Designing a minibinder against a VRR-NUC domain-containing protein, one variant at a time

The target is VRR-NUC domain-containing protein, and the binder is a 79-residue minibinder.

Target sequence: MEKKNIAIKINQFNQRYAKTPEGRVQKYCMEQLKKHGCLVRKISYEGRRGCPDLLVLVPAREISIDGYYVDRILEAETLFLEIKKDEQTKPDPHQQREHERMRAVGADVRTIGSKAQVDELVKELFPCEK
Starting binder sequence, the first working design: DPPKTVTITIEDDDGDGFSDTEVLWLLLKALVIPFVAMGASPEQIDKIIEAMKEAKEEVKKGQEKGIIVEEVTVEVDLN

Structure prediction before any mutation:
């Protein structure tokens, strides 16, 4: 199937091993977010530097606030995550510029460098387990 | 400035092969955001969306033939 302005490719690839510190953080992040009902995928776009590593779609969810008779609905969210090998590794200048451009149009772009930061993110997104 | 040709890749690490193409569609729509951030025109955004709809259909057709889709790449000419 071919279009004048469109080329579509469907590729098959082998599963990558999670043997590096960064790969371990990424695997843990994806597993924990998927366990809580998020859609999580690795993404890239060619021709630009700074694409975040993961796209996360967080479902709408309901929470209760202790001590109050208020149900609060947290809206569905879209997150872009940059994964680093540790908490001290910051996005490089190209990544920083791209992430800032994305934030300027309303995107939520975060950097995650540890399993502890994944746990913090999960607690933020899912303060009452579903 | 968006480049003349953009390539968007989504990898399926779950091994489900994008069996629910509506999930693929949701993921693709979220990936419009970076192109808005690049300053793509409404016309260029429309071209990206059209390419994404076609990618969804191609994945569906491939799955009907028993092809396991582990990665979707969409290439769009924005000129």
């Amino acid at each position: 199937m071919e279009k004048k302005n469109i080329a579509i490719k469907i590729n098959q690839f082998n599963q990558r091993y999670a043997k590096t510190p960064e790969g371990r953080v990424q695997k843990y992040c994806m597993e924990q977010l998927k366990k809580h009902g998020c859609l999580v995928r690795k993404i890239s776009y060619e021709g630009r530097r700074g694409c975040p590593d993961l796209l996360v779609l967080v479902p709408a969810r309901e929470i209760s606030i202790d001590g109050y008779y208020v149900d609060r609905i947290l809206e569905a969210e879209t997150l872009f995550l940059e994964i680093k090998k540790d908490e001290q590794t910051k996005p490089d200048p190209h990544q920083q510029r791209e992430h800032e451009r994305m934030r300027a149009v309303g995107a939520d772009v975060r950097t995650i460098g540890s399993k502890a930061q994944v746990d913090e993110l999960v607690k933020e997104l899912f303060p009452c387990e579903k | 400035d968006p480049p003349k040709t953009v390539t968007i890749t989504i990898e399926d690490d779950d091994g489900d092969g994008f069996s629910d193409t509506e999930v693929l569609w949701l993921l693709l729509k979220a990936l419009v955001i970076p192109f808005v951030a690049m300053g793509a025109s409404p016309e260029q955004i429309d071209k990206i969306i059209e390419a994404m709809k076609e990618a969804k259909e191609e994945v569906k057709k491939g799955q009907e033939k028993g092809i396991i889709v582990e990665e979707v790449t969409v290439e769009v000419d924005l000129n």

Every structure and every binding effect described here is computed from structural models; none of it has been measured.

The L27K/P34G variant binds the target far worse, probably. Both positions are in the binder's first helix. In the working design, L27 packs against the target's R41, L55 and L57, while P34 sits against the target's Y45. With K27 and G34 in place, the model no longer settles on a trustworthy placement, so there are no new contacts to interpret. A likely reason is that K27 brings a positive charge to a greasy patch that also holds the positively charged R41, though the variant can't separate that from the loss of P34. Neither substitution is kept.

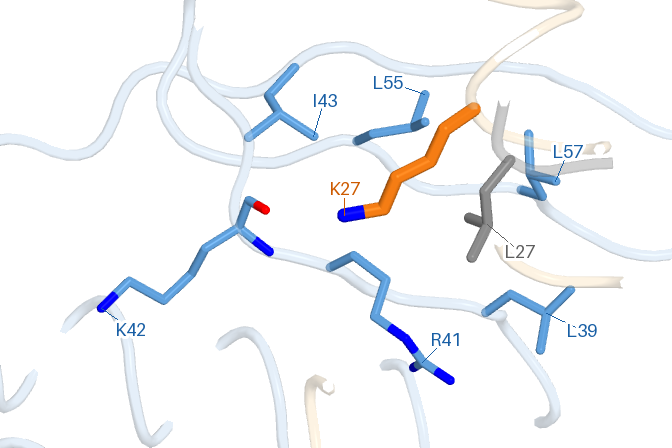
Close-up of L27K, with the variant laid onto the earlier design's pose: old side chain gray, new one orange, and target residues including R41, L55 and L57 blue. Here and below, any dashes link polar atoms that lie close in one sampled model; the text goes by what most predictions agree on, which may be fewer bonds.

On the matter of L26R/P34I, binding is predicted to improve. Both substitutions are again in helix 1. The binder's L26 hardly reaches the target's L57, whereas R26 lies against it. At position 34, P34 touches only the target's Y45, and I34 touches both Y45 and F80. I34 probably helps by offering more greasy surface to two aromatic rings. The whole pose also shifts, bringing the binder's G17 and F18 onto the target's R41, so the gain can't be assigned to either substitution. Both are carried forward.

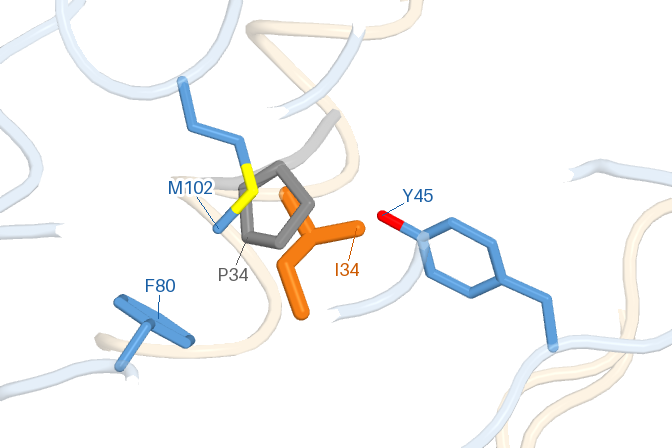
Close-up of P34I, old side chain gray and new one orange, with the target's Y45, F80 and M102 in blue.

Introduced into the binder, I33T/I34V gives a predicted affinity that is about the same. These are neighbors in helix 1. I33 packs on the target's A107, and T33 still does; I34 packs on the target's Y45 and F80, and V34 still does. Both replacements are smaller but keep the same partners, which probably explains the small effect. Elsewhere, the binder's E75 gains a salt bridge with the target's K9, and F18 loses its packing on R41. With no predicted gain, the working design keeps I33 and I34.

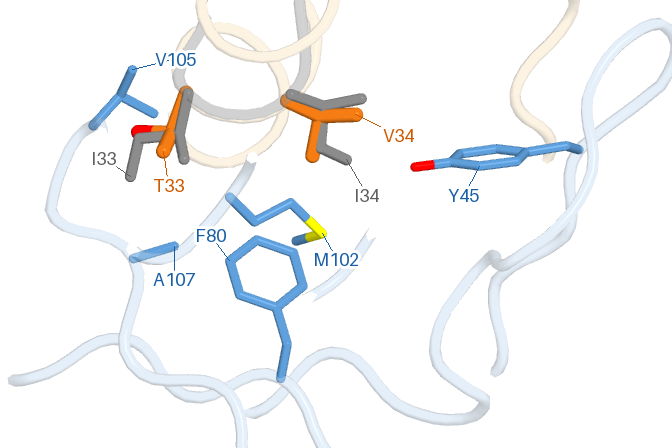
Close-up of I34V and I33T, old side chains gray and new ones orange, with the target's Y45, F80, M102, V105 and A107 in blue.

What K4E/A51H produces, where the target is concerned, is tighter binding, according to the model. Position 4 is in a loop near the start of the binder and has no steady contact with the target before or after. Position 51 is in helix 2, where A51 packs on the target's I6 and H51 packs on both I6 and I8. The larger side chain probably covers more of that greasy pair. The binder's V59 and E70 also gain packing, on the target's I10 and F13, while D16 and F18 lose their contacts with R41. The contacts favor A51H as the source of the gain, but the two substitutions are not tested apart. Both join the working design.

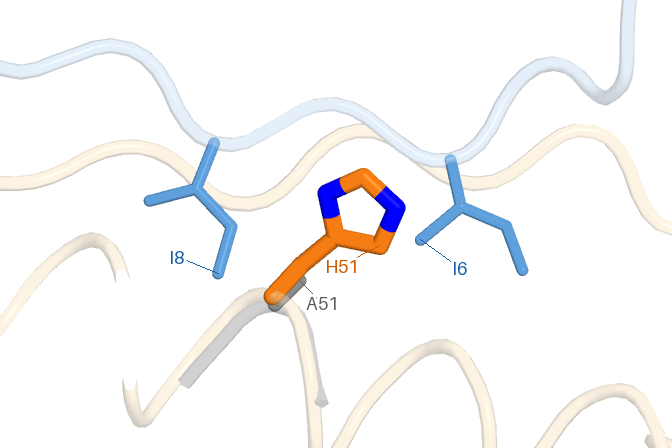
Close-up of A51H, old side chain gray and new one orange, with the target's I6 and I8 in blue.

What is modeled in this case is P3R/V74M, and it appears to impair binding to the target severely. P3 is in the binder's opening loop and touches nothing steadily on the target; nor does R3. V74 is in strand 2 and packs on the target's I8, a contact that M74 fails to keep. The binder's H51 and M52 also let go of I8, and I33 lets go of V105. New contacts from D12 and D16 to the target's R41 don't make up for this. The longer, more flexible methionine probably fits poorly where valine sat. The working design stays as it was.

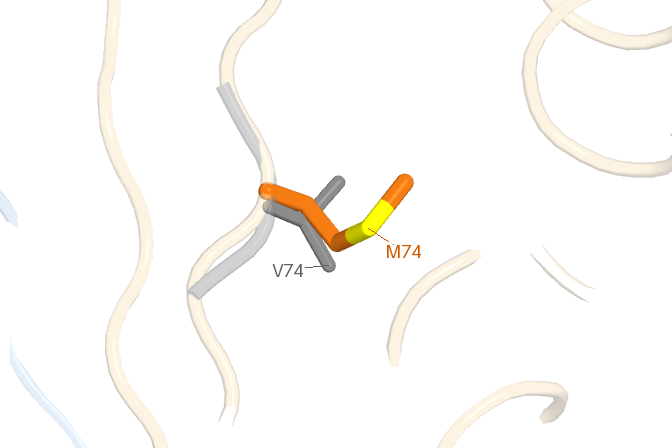
Close-up of V74M, with the old binder laid onto the new pose, old side chain gray and new one orange; no target residue is close enough to be drawn.

The A55E/E70Q variant binds the target worse, probably. In helix 2, A55 packs on the target's I8, while E55 has only a glancing contact with K3. In strand 2, E70 pairs backbone to backbone with the target's N11, packs on F13, and uses its side chain to hydrogen-bond the backbone of R16. Q70 loses all three and merely grazes A7 and I10. A charged E55 is probably a poor substitute for a small greasy residue beside I8, but the losses at 70 may matter as much. Neither substitution is adopted.

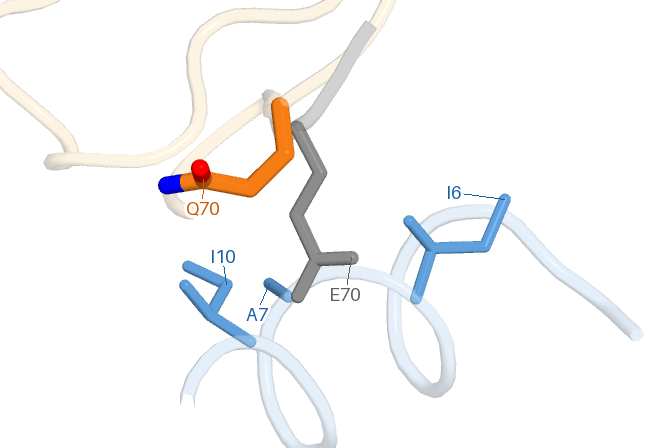
Close-up of E70Q, with the old binder laid onto the new pose, old side chain gray and new one orange, and the target's I6, A7 and I10 in blue.

On the matter of P2E/I10M, binding is predicted to be largely unaffected. P2 lies in the opening loop and has no steady target contact, and E2 doesn't find one. I10 is in strand 1, packed on the target's R41 and I43; M10 keeps I43 but drops R41. Methionine is also greasy and of similar bulk, which probably lets it stand in for isoleucine here. The working design retains P2 and I10.

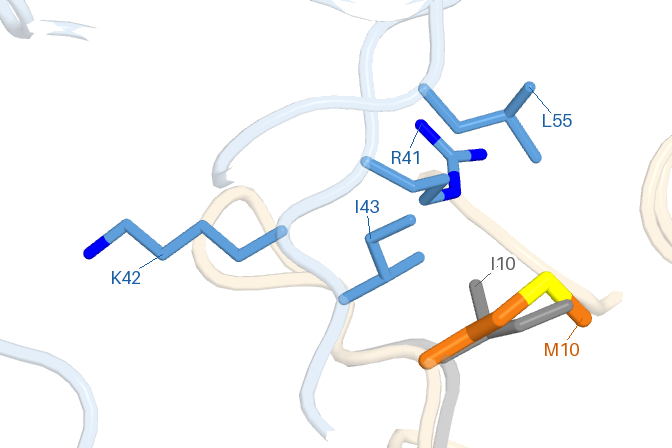
Close-up of I10M, old side chain gray and new one orange, with the target's R41, K42, I43 and L55 in blue.

Introduced into the binder, L27E/A30V gives an affinity that is badly compromised, by the model's estimate. Both positions are in helix 1. L27 packs on the target's L39, R41, L55 and L57, but E27 only brushes R41. A30 packs on L55, and V30 keeps that contact and adds F80. The binder's I33 also loses V105 and A107, and E70 loses F13. E27 has a charge opposite to that of R41, yet probably costs more by giving up three leucines. Since V30 came along too, the blame can't be fixed entirely on position 27. The working design doesn't change.

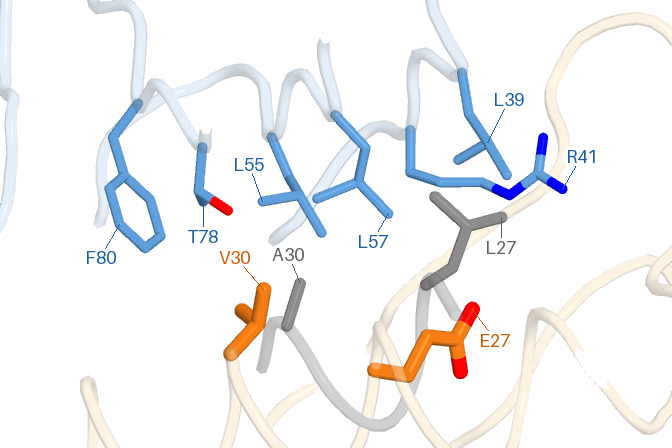
Close-up of L27E and A30V, old side chains gray and new ones orange, with the target's L39, R41, L55, L57, T78 and F80 in blue.

What H51Q/V74A produces, where the target is concerned, is weaker binding, as predicted. In helix 2, H51 packs on the target's I6 and I8, and Q51 keeps both and adds A7. In strand 2, V74 packs on I8, while the smaller A74 only skims A7 and I8. The binder also gains contacts to R41 and to the backbone of V58, but loses I33 on V105 and D77 on N5. The shrunken side chain at 74 is the likelier weak point, though this pairing can't prove it. H51 and V74 stay.

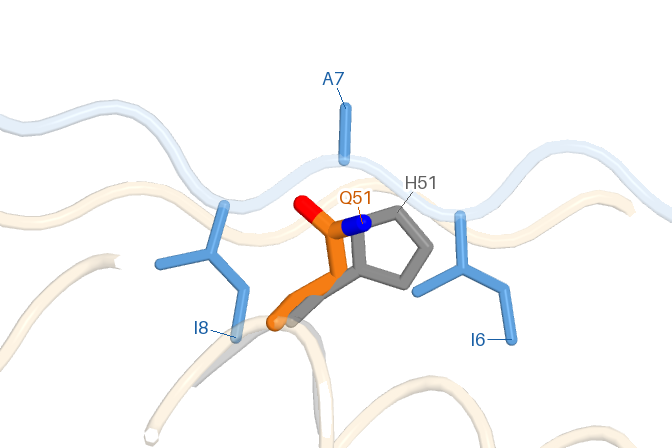
Close-up of H51Q, old side chain gray and new one orange, with the target's I6, A7 and I8 in blue.

What is modeled in this case is A30D/E70K, and it appears to impair binding to the target. In helix 1, A30 packs on the target's L55; D30 turns to T78 instead, with a hydrogen bond and some packing. In strand 2, K70 loses the backbone pairing with N11, the packing on F13 and the side-chain bond to the backbone of R16, and is left grazing N11 and Y17. New salt bridges from the binder's D12 and D16 to R41 don't rescue it. A positive charge at 70 probably sits badly near the target's R16, but D30 may contribute. Both substitutions are dropped.

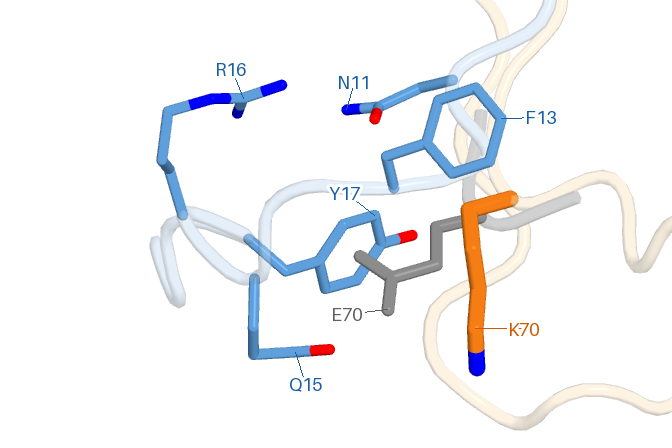
Close-up of E70K, old side chain gray and new one orange, with the target's N11, F13, Q15, R16 and Y17 in blue.

The M38Q/D77N variant binds the target better, probably. At the end of helix 1, M38 packs on the target's Y45 and R48, while Q38 hydrogen-bonds to R48 and E98. In strand 2, both D77 and N77 pair backbone to backbone with the target's N5, but D77 packs on N5 and N77 packs on the target's K4. The binder's V6 loses its packing on R48. Glutamine probably suits position 38 because its polar end can serve two charged neighbors. The two substitutions share the credit, and both are carried forward.

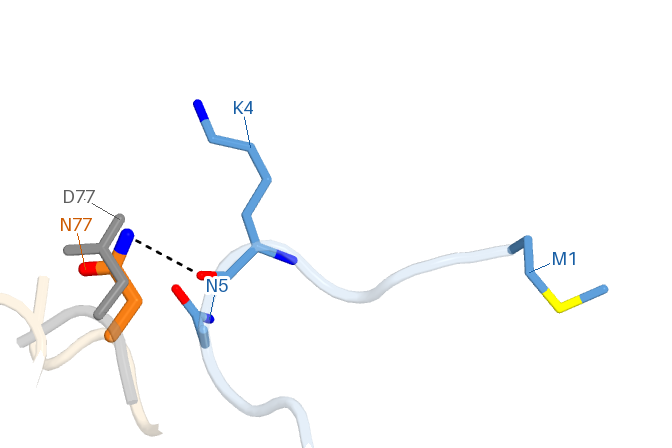
Close-up of D77N, old side chain gray and new one orange, with the target's M1, K4 and N5 in blue.

On the matter of A37I/N77D, binding is predicted to suffer greatly. A37 is in helix 1, against the target's R101 and M102. N77 is in strand 2, where it pairs with N5 and packs on the target's K4. The model gives no reliable placement for this variant, so the new contacts can't be read. N77D only restores a residue that earlier working designs carried, which makes A37I the stronger suspect; isoleucine is probably too bulky for that spot. The working design keeps A37 and N77.

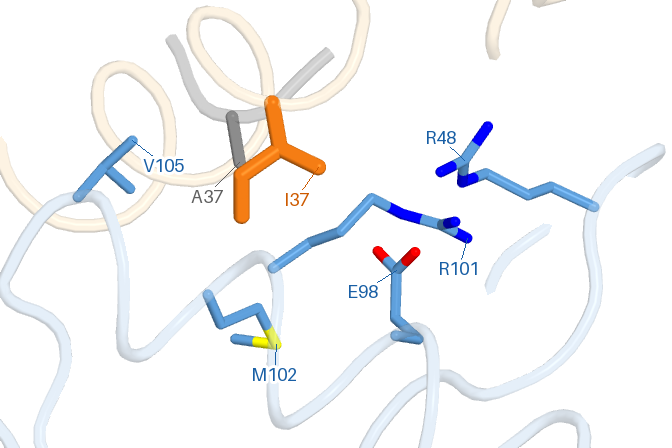
Close-up of A37I, old side chain gray and new one orange, with the target's R48, E98, R101, M102 and V105 in blue.

Introduced into the binder, K47F/E75D gives a predicted affinity that is heavily compromised. K47, in helix 2, packs on the target's I6. E75, in strand 2, pairs backbone to backbone with A7 and forms a salt bridge with K9. Again the model finds no placement worth trusting. Aspartate keeps the charge of glutamate but is shorter, so it may reach K9 less well; the contacts can't confirm that, or say what F47 does. Neither substitution is kept.

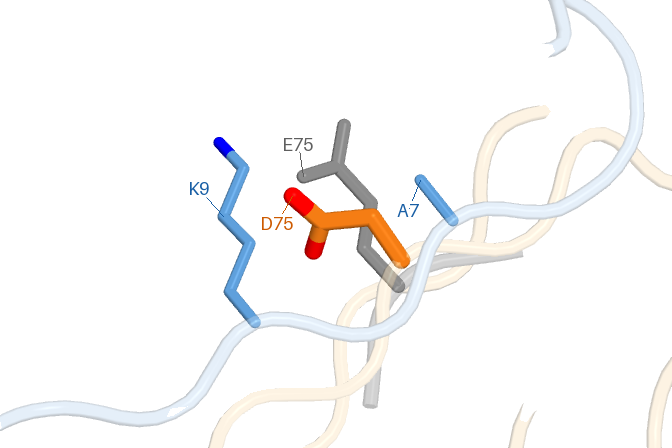
Close-up of E75D, with the variant laid onto the earlier design's pose, old side chain gray and new one orange, and the target's A7 and K9 in blue.

What V23D/E71S produces, where the target is concerned, is tighter binding, in the model's estimate. In helix 1, V23 packs on the target's L39, and D23 still does. In strand 2, E71 pairs backbone to backbone with N11 and packs on it; S71 keeps the pairing and adds a hydrogen bond to N11. The binder's E58 also comes to pack on I10. The small polar serine probably suits the polar N11, but nothing here isolates it from V23D. Both enter the working design.

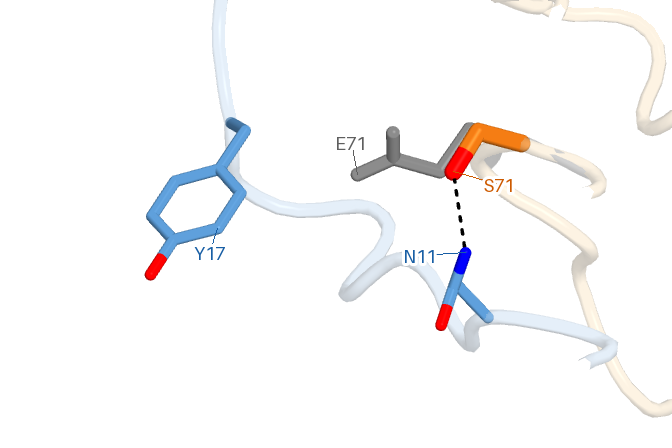
Close-up of E71S, old side chain gray and new one orange, with the target's N11 and Y17 in blue.

What is modeled in this case is L31M/I33R, and it appears to impair binding to the target severely. Both are in helix 1. L31 packs on the target's I43, and M31 keeps that while adding L55 and F80. I33 packs on F80, V105, G106 and A107, and R33 holds none of them steadily. The binder's I34 also loses M102, and H51 and M52 lose I8. A long, charged arginine is probably ill suited to the mostly greasy spot that I33 fills. The working design keeps L31 and I33.

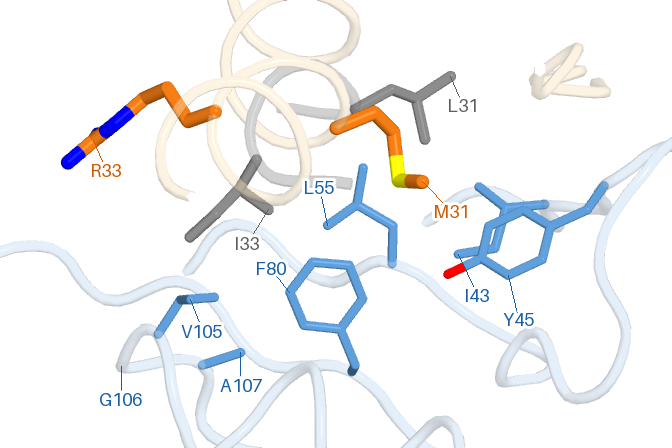
Close-up of I33R and L31M, old side chains gray and new ones orange, with the target's I43, Y45, L55, F80, V105, G106 and A107 in blue.

The I33R/E75T variant binds the target far worse, probably. This time R33 does find partners: its side chain hydrogen-bonds the backbone of the target's V105 and packs on G106 and A107, but the packing on F80 and V105 is gone. In strand 2, E75 pairs backbone to backbone with A7, while T75 only grazes N5, I6 and A7. The binder's I68 also loses its backbone pairing with F13. One hydrogen bond probably doesn't repay the lost greasy contact at 33, though the broken pairing at 75 may weigh as much. Nothing is carried forward.

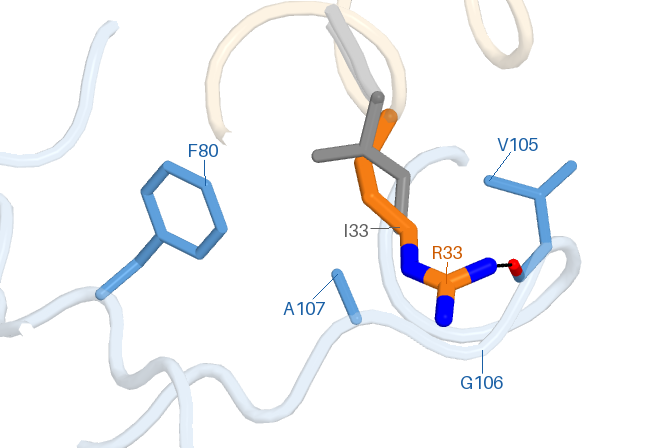
Close-up of I33R, old side chain gray and new one orange, with the target's F80, V105, G106 and A107 in blue.

On the matter of K47E/E70D, binding is predicted to stay about the same. In helix 2, K47 forms a salt bridge with the target's E2; E47 gives that up and packs on I6. In strand 2, D70 keeps the backbone pairing with N11 and gains a salt bridge with R16, but loses the packing on F13. The binder's I68 loses its backbone pairing with F13 as well. Aspartate's negative charge probably suits R16, which may offset what is lost. The working design keeps K47 and E70.

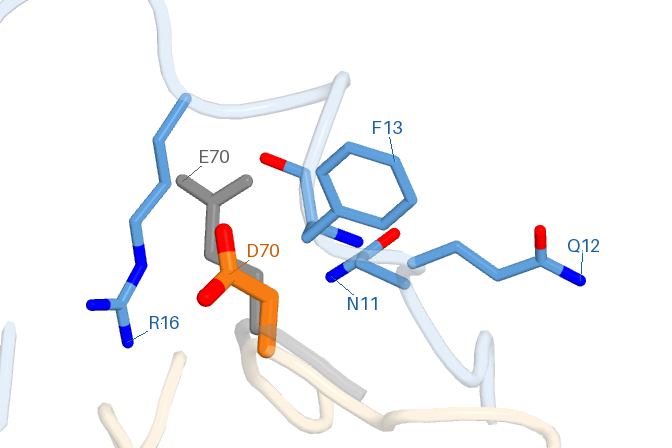
Close-up of E70D, old side chain gray and new one orange, with the target's N11, Q12, F13 and R16 in blue.

The best design overall is therefore the starting binder with V23D, L26R, P34I, M38Q, A51H, E71S, D77N and K4E, and it is predicted to bind far better than the start.

Final binder sequence: DPPETVTITIEDDDGDGFSDTEDLWRLLKALVIIFVAQGASPEQIDKIIEHMKEAKEEVKKGQEKGIIVESVTVEVNLN

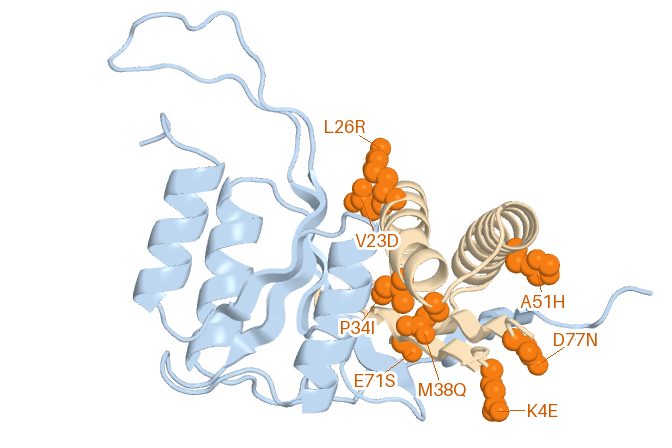
The whole final complex, target pale blue and binder pale orange, with the side chains that differ from the start shown as orange spheres.

As for what this target wants from a binder, the predictions favor a greasy face on helix 1. Position 27 should be leucine, against the target's L39, R41, L55 and L57: lysine and glutamate both appear in variants that fare far worse, though never alone. Position 33 seems to tolerate threonine but not arginine, which appears in two variants predicted to be far worse, each time with a partner. Position 34 accepts isoleucine or valine against Y45 and F80. Position 37 is best left as alanine, and glutamine looks good at 38, near R48 and E98.

On helix 2, the predictions favor side chains that cover the target's I6 and I8: histidine at 51 and a small alanine at 55. On strand 2, valine at 74 looks better than methionine or alanine. The same strand should keep its backbone pairing with the target: at position 70, the glutamine and lysine variants lose it and are predicted to be worse, while the aspartate variant keeps it and holds level. Glutamate is the safe choice at 75, serine pairs well with N11 at 71, and asparagine is reasonable at 77. What to avoid, above all, is putting charge into the greasy patches or disturbing the strand pairing. Most of these substitutions were modeled in pairs, so each lesson is best treated as a lead to test singly.